Engineer: What is the target?

Analyst: Integrin alpha-8 from Trichonephila clavata, possibly just one domain of it.

Engineer: These are the target and the starting 74-residue minibinder.

Target: MVLVRKWSSSRGFEFWLLVGAPKAQTEQPGVEQGGAVYRCSIDSPNMCQMIPFDTSGPGQINLRGKKENMDDKSHQWFGATVHSSGENGAIVACAPRYVSYSSNLKRRDPVGTCWVVRGTFQNFQEYAPCRTGKLFSKFFIP

Starting binder: MDFELVMEFDFPGKTVSVYLVFPDGTAVKVDYRGFPKEFEKILRMGMELDSPEAVEEFASLVRRVFRKLRRALQ

Backbone model:
């Protein structure tokens, strides 16, 4: 997924290319080719930087005294979807093949997940509404 | 001048969409077919981006296509 975004800076406006690379290897521990999103200057070559939406390995849970993975981020295709809501708006990137495990770890749920950042690339928030489907719905009823 | 140009590449689906996004948030899809070979190359390269160097080479191709498309739509 590729987007061009207008970006405000202290020197005026810059245009940046958002490049989703869903097969990219990252520095996430225990994750094989989880995918990444890069921002690249539209005007300057060799100015691509990975956006650190998620830098962590698999989630962990203690089940019967053993540490177990709560999800699988390998080959999740993070960056297959990238969306921008315009200048200084939100950037959303998704991993459609992200897997969450059920609470007893017996079921693999290919639910996908998304990450959101605004403006300054400093505040990243995961949005995974299907990861805790039935339980999640009960918590968000006003 | 009052719009953003957005190119959206669907690598598995082998499609390219071009949108004009206006300040009020309205997005208009443009059926532009002027660069079929360049779009095909972008779609192929985008499926193989596994390193920062590959991303930079890909970005160079996209920069050239973006500039040509921007001129064509003005």
């Amino acid at each position: 997924m590729v987007l061009v975004r207008k970006w405000s800076s202290s020197r005026g406006f810059e245009f940046w290319l958002l490049v989703g690379a869903p097969k990219a290897q990252t520095e996430q521990p225990g994750v094989e080719q989880g995918g990444a999103v890069y921002r690249c200057s539209i005007d300057s070559p060799n100015m691509c930087q990975m956006i650190p939406f998620d830098t962590s390995g698999p989630g962990q849970i203690n089940l019967r005294g053993k540490k177990e993975n709560m999800d699988d981020k390998s080959h999740q295709w993070f960056g297959a979807t990238v969306h921008s809501s315009g200048e200084n708006g939100a950037i959303v990137a998704c991993a459609p093949r992200y897997v969450s495990y059920s609470s007893n770890l017996k079921r693999r749920d290919p639910v996908g997940t998304c990450w959101v950042v605004r403006g300054t690339f400093q505040n990243f928030q995961e949005y995974a509404p299907c990861r805790t489907g039935k339980l999640f719905s009960k918590f968000f009823i006003p | 001048m009052d719009f953003e140009l957005v190119m959206e590449f669907d690598f598995p689906g082998k499609t390219v969409s071009v949108y004009l996004v206006f300040p009020d948030g309205t997005a208009v899809k443009v059926d532009y077919r002027g660069f079929p070979k360049e779009f095909e190359k972008i779609l192929r390269m985008g499926m193989e981006l596994d390193s920062p160097e590959a991303v930079e080479e890909f970005a160079s191709l996209v920069r050239r296509v973006f500039r040509k498309l921007r001129r064509a739509l003005q």

What is the site like?

Analyst: It spans several strands and their neighboring loops. All structures and outcomes here are computed rather than measured. The starting binder has no reliably modelled placement on the target.

Engineer: Would E56N, in the binder's second helix, be a step backward?

Analyst: No, the prediction is more like standing still. N56 rests against target N46 and C48 where there was no dependable pose before, but the starting design remains the running best.

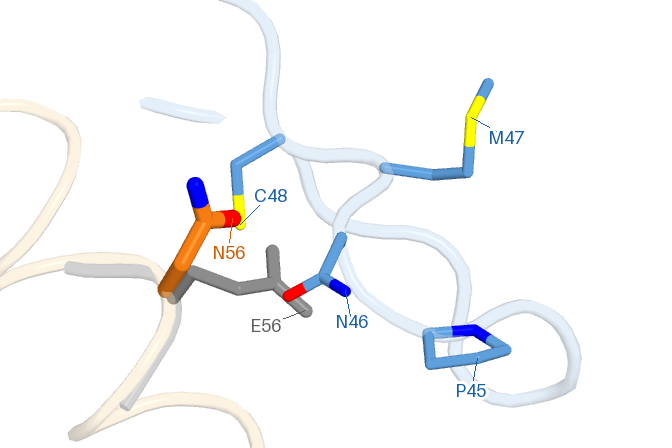
Binder E56N near target N46 and C48, with the old side chain gray, the new one orange and target residues blue. Each close-up shows one of several predicted models, with close polar atoms joined by dashes; the text goes by what most predictions agree on, which may be fewer bonds.

Engineer: Judge V55S, next door: does predicted binding drop?

Analyst: Yes, predicted binding drops. Neither version docks convincingly, so contacts cannot say why, though serine offers less nonpolar surface and suits a helix poorly.

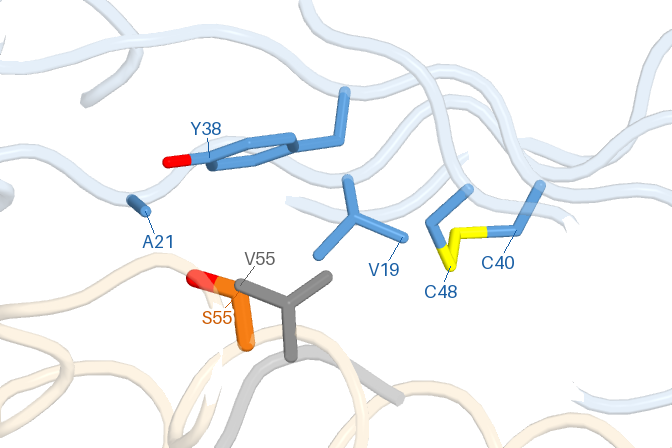
Binder V55S with target V19, Y38 and C48.

Engineer: In short, what is the expected effect of E56Q?

Analyst: Essentially none. Glutamine only grazes target P45, N46 and C48. Neither neutral amide at this position displaces the starting design.

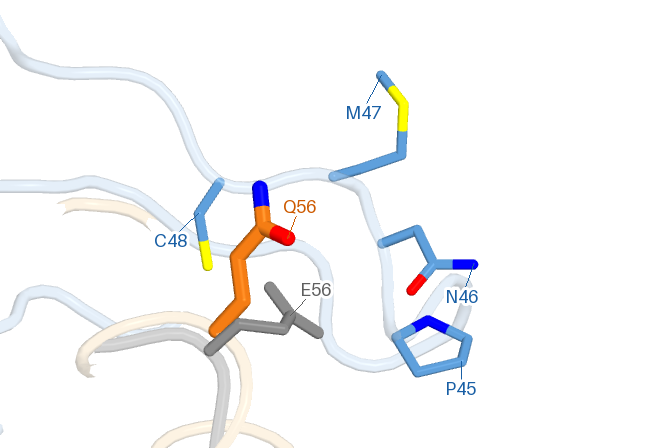
Binder E56Q with target P45, N46 and C48.

Engineer: What is the expected outcome of D50E, in the loop before that helix?

Analyst: Binding is predicted to improve, and this variant becomes the running best. The binder now settles into a pose, with E50 forming a backbone-to-backbone hydrogen bond to target Q25. Aspartate has the same backbone, so the longer side chain presumably helps indirectly.

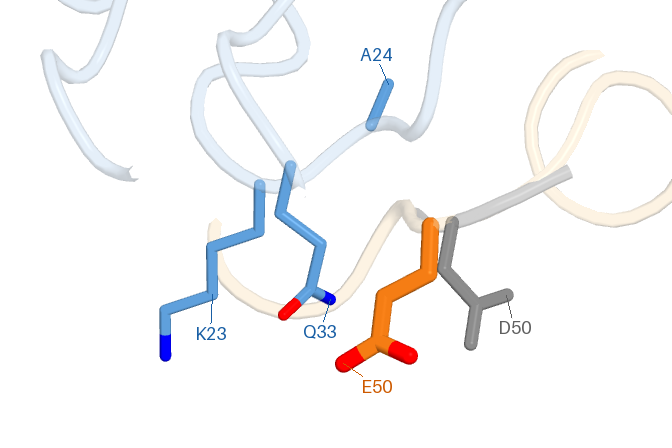
Binder D50E with target K23, A24 and Q33.

Engineer: With L49Y, in the same loop, does the binder become less sticky?

Analyst: Yes, less sticky in the prediction. L49 sits against target A21, and with tyrosine the pose becomes uncertain. The large polar ring may not fit there.

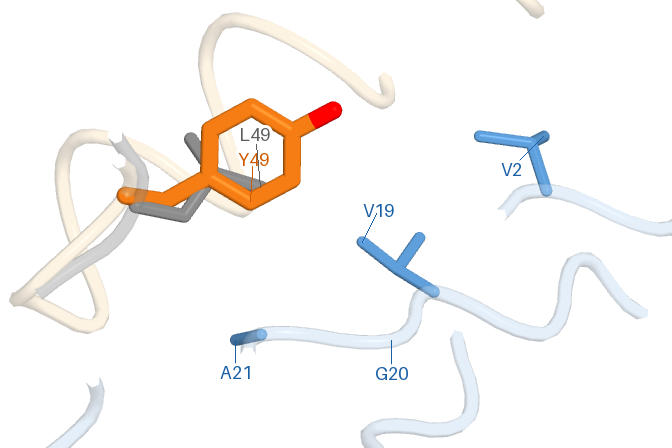
Binder L49Y with target V19, G20 and A21.

Engineer: Would F58W, in the second helix, set the binder back?

Analyst: Yes, modelled binding worsens. F58 lies on target V2 and V19, while the tryptophan variant has no reliable placement. That nonpolar patch may lack room for a double ring.

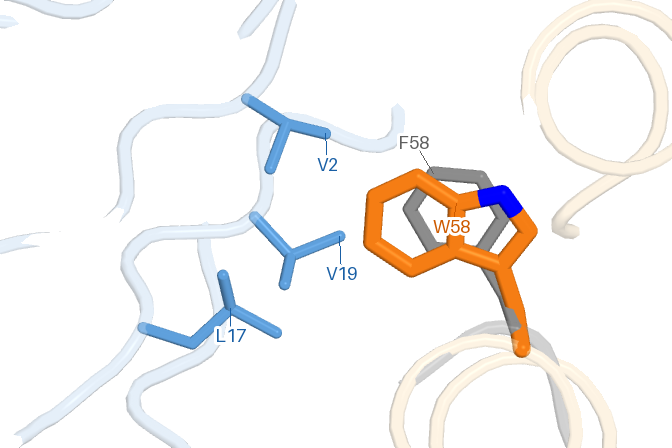
Binder F58W with target V2, L17 and V19.

Engineer: Judge F9M+R67G, in the first strand and second helix: does computed binding fall?

Analyst: No, predicted binding holds steady, and the pair is not kept. M9 still touches target V2 but loses F9's backbone hydrogen bond to it, and G67 gives up arginine's bond to the target I42 backbone. Binder F11 leaves V2, while binder E4 gains contact with target R5, perhaps compensating.

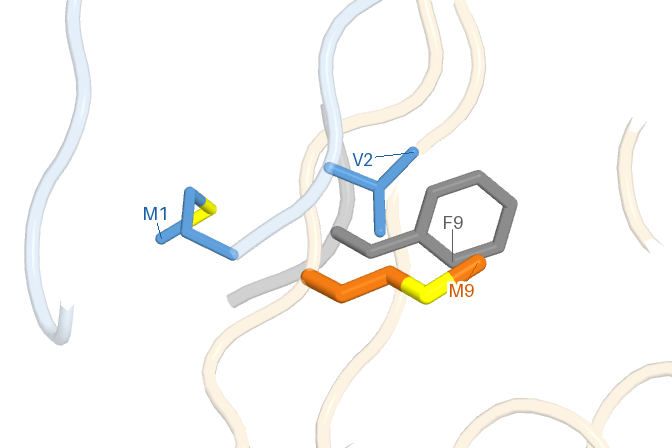
Binder F9M with target M1 and V2.

Engineer: Briefly, what should F9L do?

Analyst: It is expected to have no real effect, so F9 stays. Leucine also touches target V2 without the backbone bond. Binder E4 again meets target R5, and binder F11 leaves target M1. Other nonpolar side chains seem adequate at position 9.

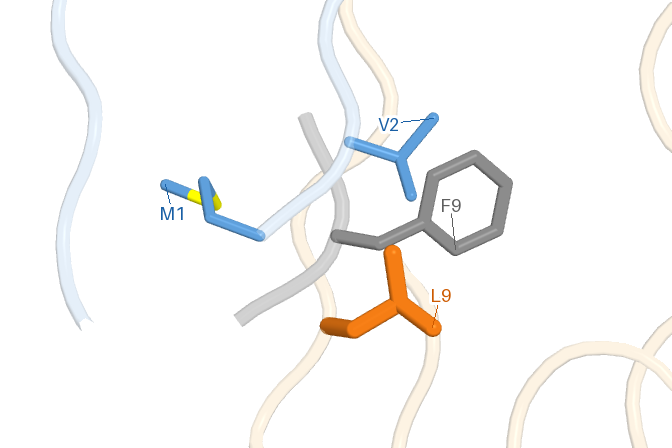
Binder F9L with target M1 and V2.

Engineer: What is the likely outcome of M7Y, on the same strand?

Analyst: The prediction is diminished binding. M7 only brushes target V2, L3 and V4, yet tyrosine leaves the docking uncertain. A rigid ring may crowd the strands where flexible methionine fits.

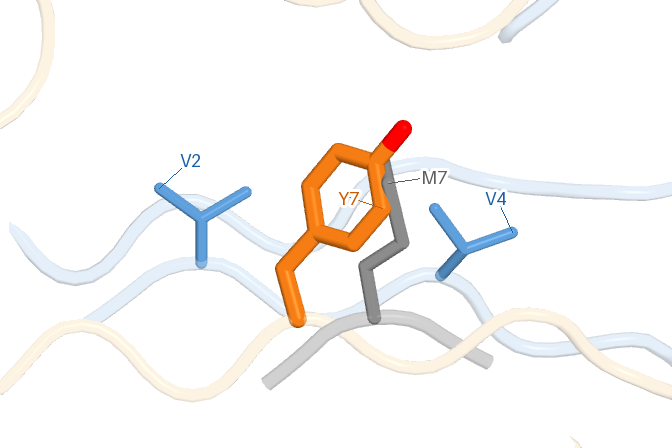
Binder M7Y with target V2 and V4.

Engineer: Does R63N, in the second helix, make the binder less sticky?

Analyst: No, it is predicted to be equally sticky and is not kept. Like arginine, asparagine touches target I42 and bonds to the S41 backbone. It adds a hydrogen bond to target R5, but binder E56 loses its bonds to the backbone of target N46, M47 and C48, possibly cancelling the gain.

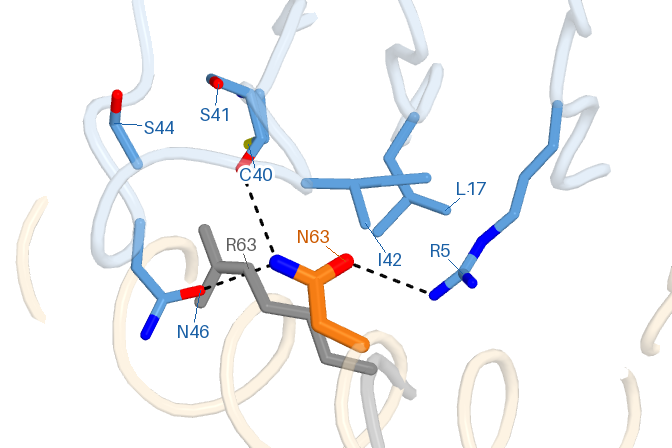
Binder R63N with target R5, S41 and I42.

Engineer: Would E56N be a step backward now that D50E is present?

Analyst: No, a predicted step forward, and the new running best. N56 keeps only the contact with target C48, dropping glutamate's backbone bonds and N46 contact, while binder E50 gains contact with target K23. Those changes do not readily explain the gain. The substitution was neutral earlier, so its value may depend on an already settled pose.

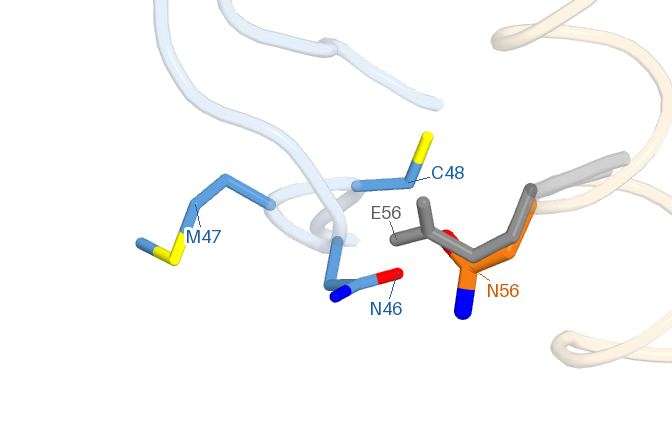
Binder E56N with target N46, M47 and C48.

Engineer: Judge P52L+S60N, both in the second helix: does modelled binding drop?

Analyst: No, predicted binding climbs, and both join the running best. P52 hardly reaches target Y38, whereas leucine rests on Y38 and C48. S60 has no consistent contact, whereas asparagine meets target P45 and hydrogen-bonds to N46, including its backbone. Either or both could be responsible.

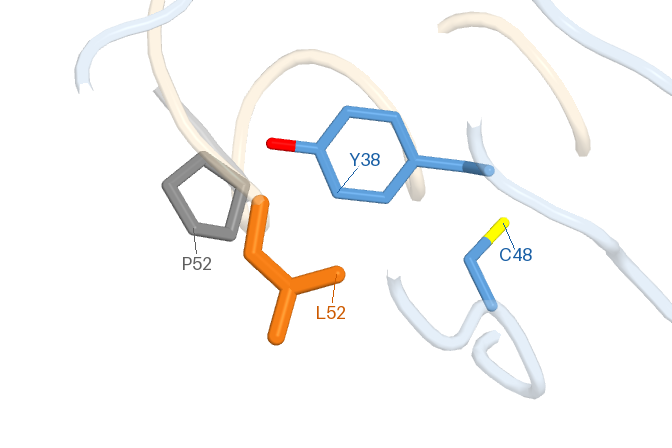
Binder P52L with target Y38 and C48.

Engineer: In short, what is expected of F11P, in the loop after the first strand?

Analyst: It is expected to enhance binding and is carried forward. F11 lies on target M1 and V2, while proline only skims M1. Binder E8 also loses target M1, and binder E50 loses a hydrogen bond to target Q33. The contacts do not explain this, though proline might stiffen the loop usefully.

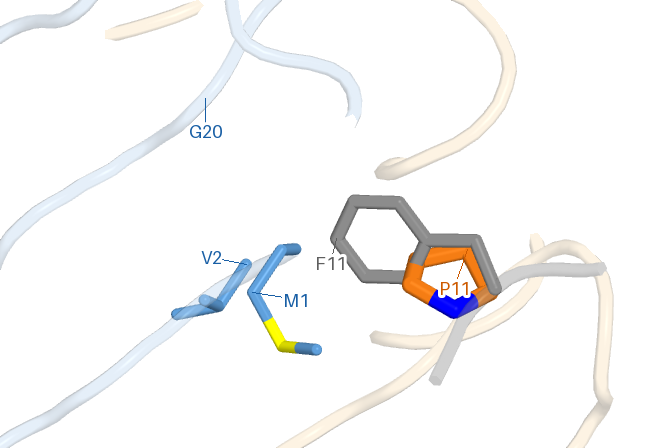
Binder F11P with target M1 and V2.

Engineer: What is the expected outcome of E4R, in the first strand?

Analyst: Binding is predicted to weaken. E4 forms a salt bridge with target R5, touches K6 and bonds to its backbone. Arginine merely grazes target K6 and E87, and is plausibly repelled by this positive patch. Binder V6 also loses target R5, and binder M7 loses its packing and backbone pairing with target V4.

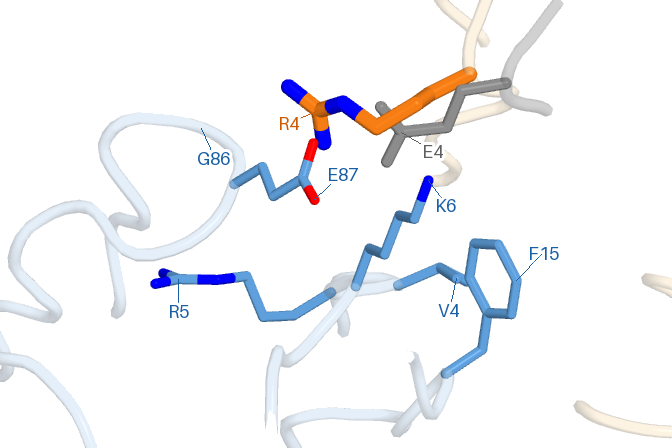
Binder E4R with target R5, K6 and E87.

Engineer: With L52S, is the binder less sticky?

Analyst: No, about equally sticky in the prediction, so leucine stays. Serine trades packing on target Y38 and C48 for a hydrogen bond to Y38. Binder R67 gains a bond to the target I42 backbone, and binder N56 loses one to that of target M47. Position 52 apparently does not need nonpolar bulk.

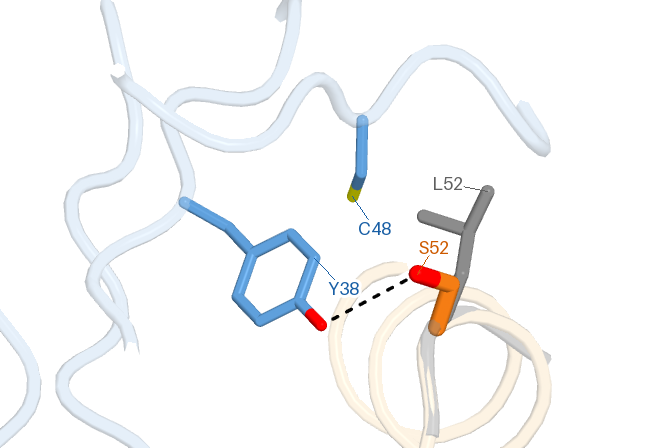
Binder L52S with target Y38 and C48.

Engineer: Would E8G+F9M, both in the first strand, be a step backward?

Analyst: Yes, predicted binding worsens sharply. Position 8 loses its contact with target L3, and M9 only brushes target M1 and V2, without F9's backbone bond. Binder E4, V6 and M7 also lose links to target K6, R5 and V4, respectively. Flexible glycine may loosen the strand, since F9M was tolerated earlier, but that was in another background and nothing isolates E8G.

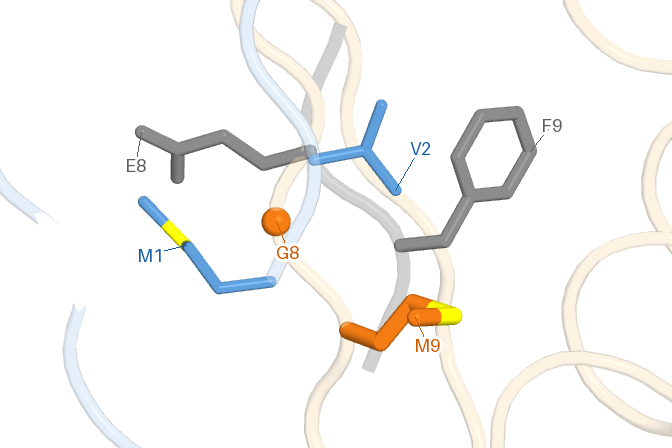
Binder E8G+F9M with target M1 and V2, the old binder laid onto the new pose.

Engineer: Judge A59E, in the second helix: does computed binding drop?

Analyst: Yes, predicted binding drops steeply. Alanine sits against target C40, while glutamate also reaches L17 and C48, probably burying a charge among nonpolar side chains. Binder F66 gains target K6, but binder E4, V6 and E8 lose links to the target strand, suggesting a shifted fit.

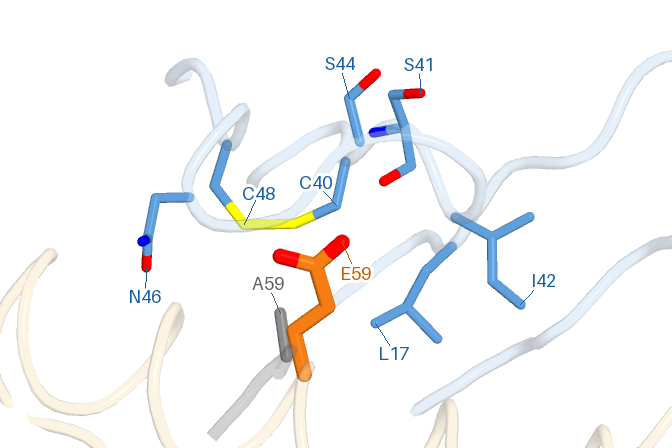
Binder A59E with target L17, C40 and C48.

Engineer: Briefly, what is the expected effect of F66L, later in that helix?

Analyst: It is expected to diminish binding. F66 rests on target V4 and I42, whereas leucine hardly reaches L17 and I42. Binder V6 and M7 also lose their hold on target R5 and V4, so the ring may support the neighboring strand pairing.

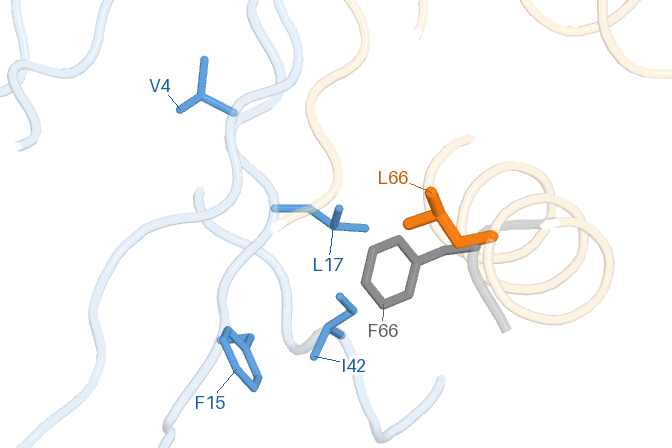
Binder F66L with target V4, L17 and I42.

Engineer: What is the likely outcome of P12Y+M47Q, in the loop after the first strand and in the first helix?

Analyst: Predicted binding improves, and both are kept. P12 has no lasting contact, while tyrosine lies against target P22, K23 and W77, surfaces suited to an aromatic ring. Binder position 47 only grazes target K23 either way. Y12 is the likelier contributor, though neither substitution appears alone.

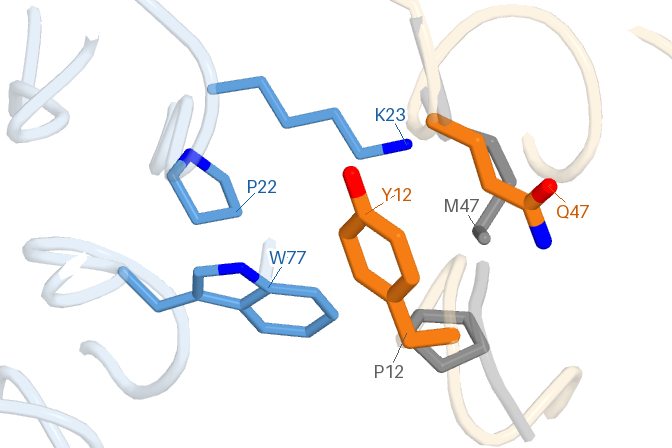
Binder P12Y+M47Q with target P22, K23 and W77.

Engineer: Which design is best overall?

Analyst: The one with F11P+P12Y+M47Q+D50E+P52L+E56N+S60N. It is predicted to bind far better than the start, with a confidently modelled interface.

Final binder: MDFELVMEFDPYGKTVSVYLVFPDGTAVKVDYRGFPKEFEKILRMGQELESLEAVNEFANLVRRVFRKLRRALQ

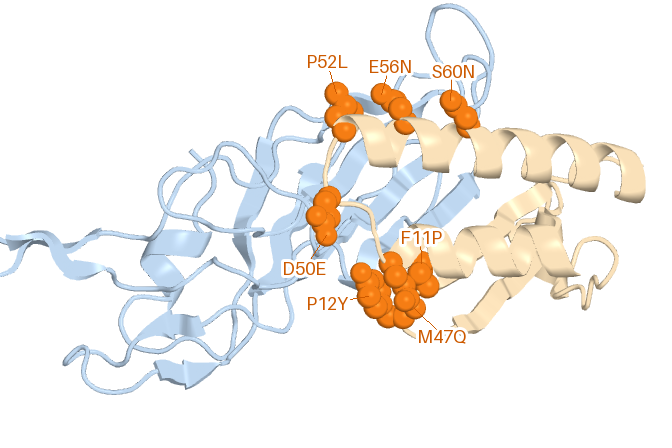
The final complex, with the target pale blue, the binder pale orange and the side chains that differ from the start as orange spheres.

Engineer: What does this target want from a binder?

Analyst: The predictions favor a strand that pairs through binder positions 7 and 9 with the backbone of target V4 and V2. They prefer methionine to tyrosine at 7, accept several nonpolar residues at 9, and favor acidic E4 facing target R5 and K6.

In the binder's loops, they favor proline at 11, probably an aromatic at 12 against target P22, K23 and W77, leucine at 49 on target A21, and glutamate at 50 by target Q25.

Along the second helix, they favor closely fitting nonpolar residues: V55 and F58 on target V19, small A59 on target C40, and F66 on target V4 and I42. Polar N56 and probably N60 suit the target's P45 to C48 stretch, while binder positions 52, 63 and 67 seem more forgiving.

They disfavor bulkier rings at binder positions 7, 49 and 58, arginine at 4, serine at 55, leucine at 66 and, most strongly, glutamate at 59 or glycine at 8 combined with methionine at 9.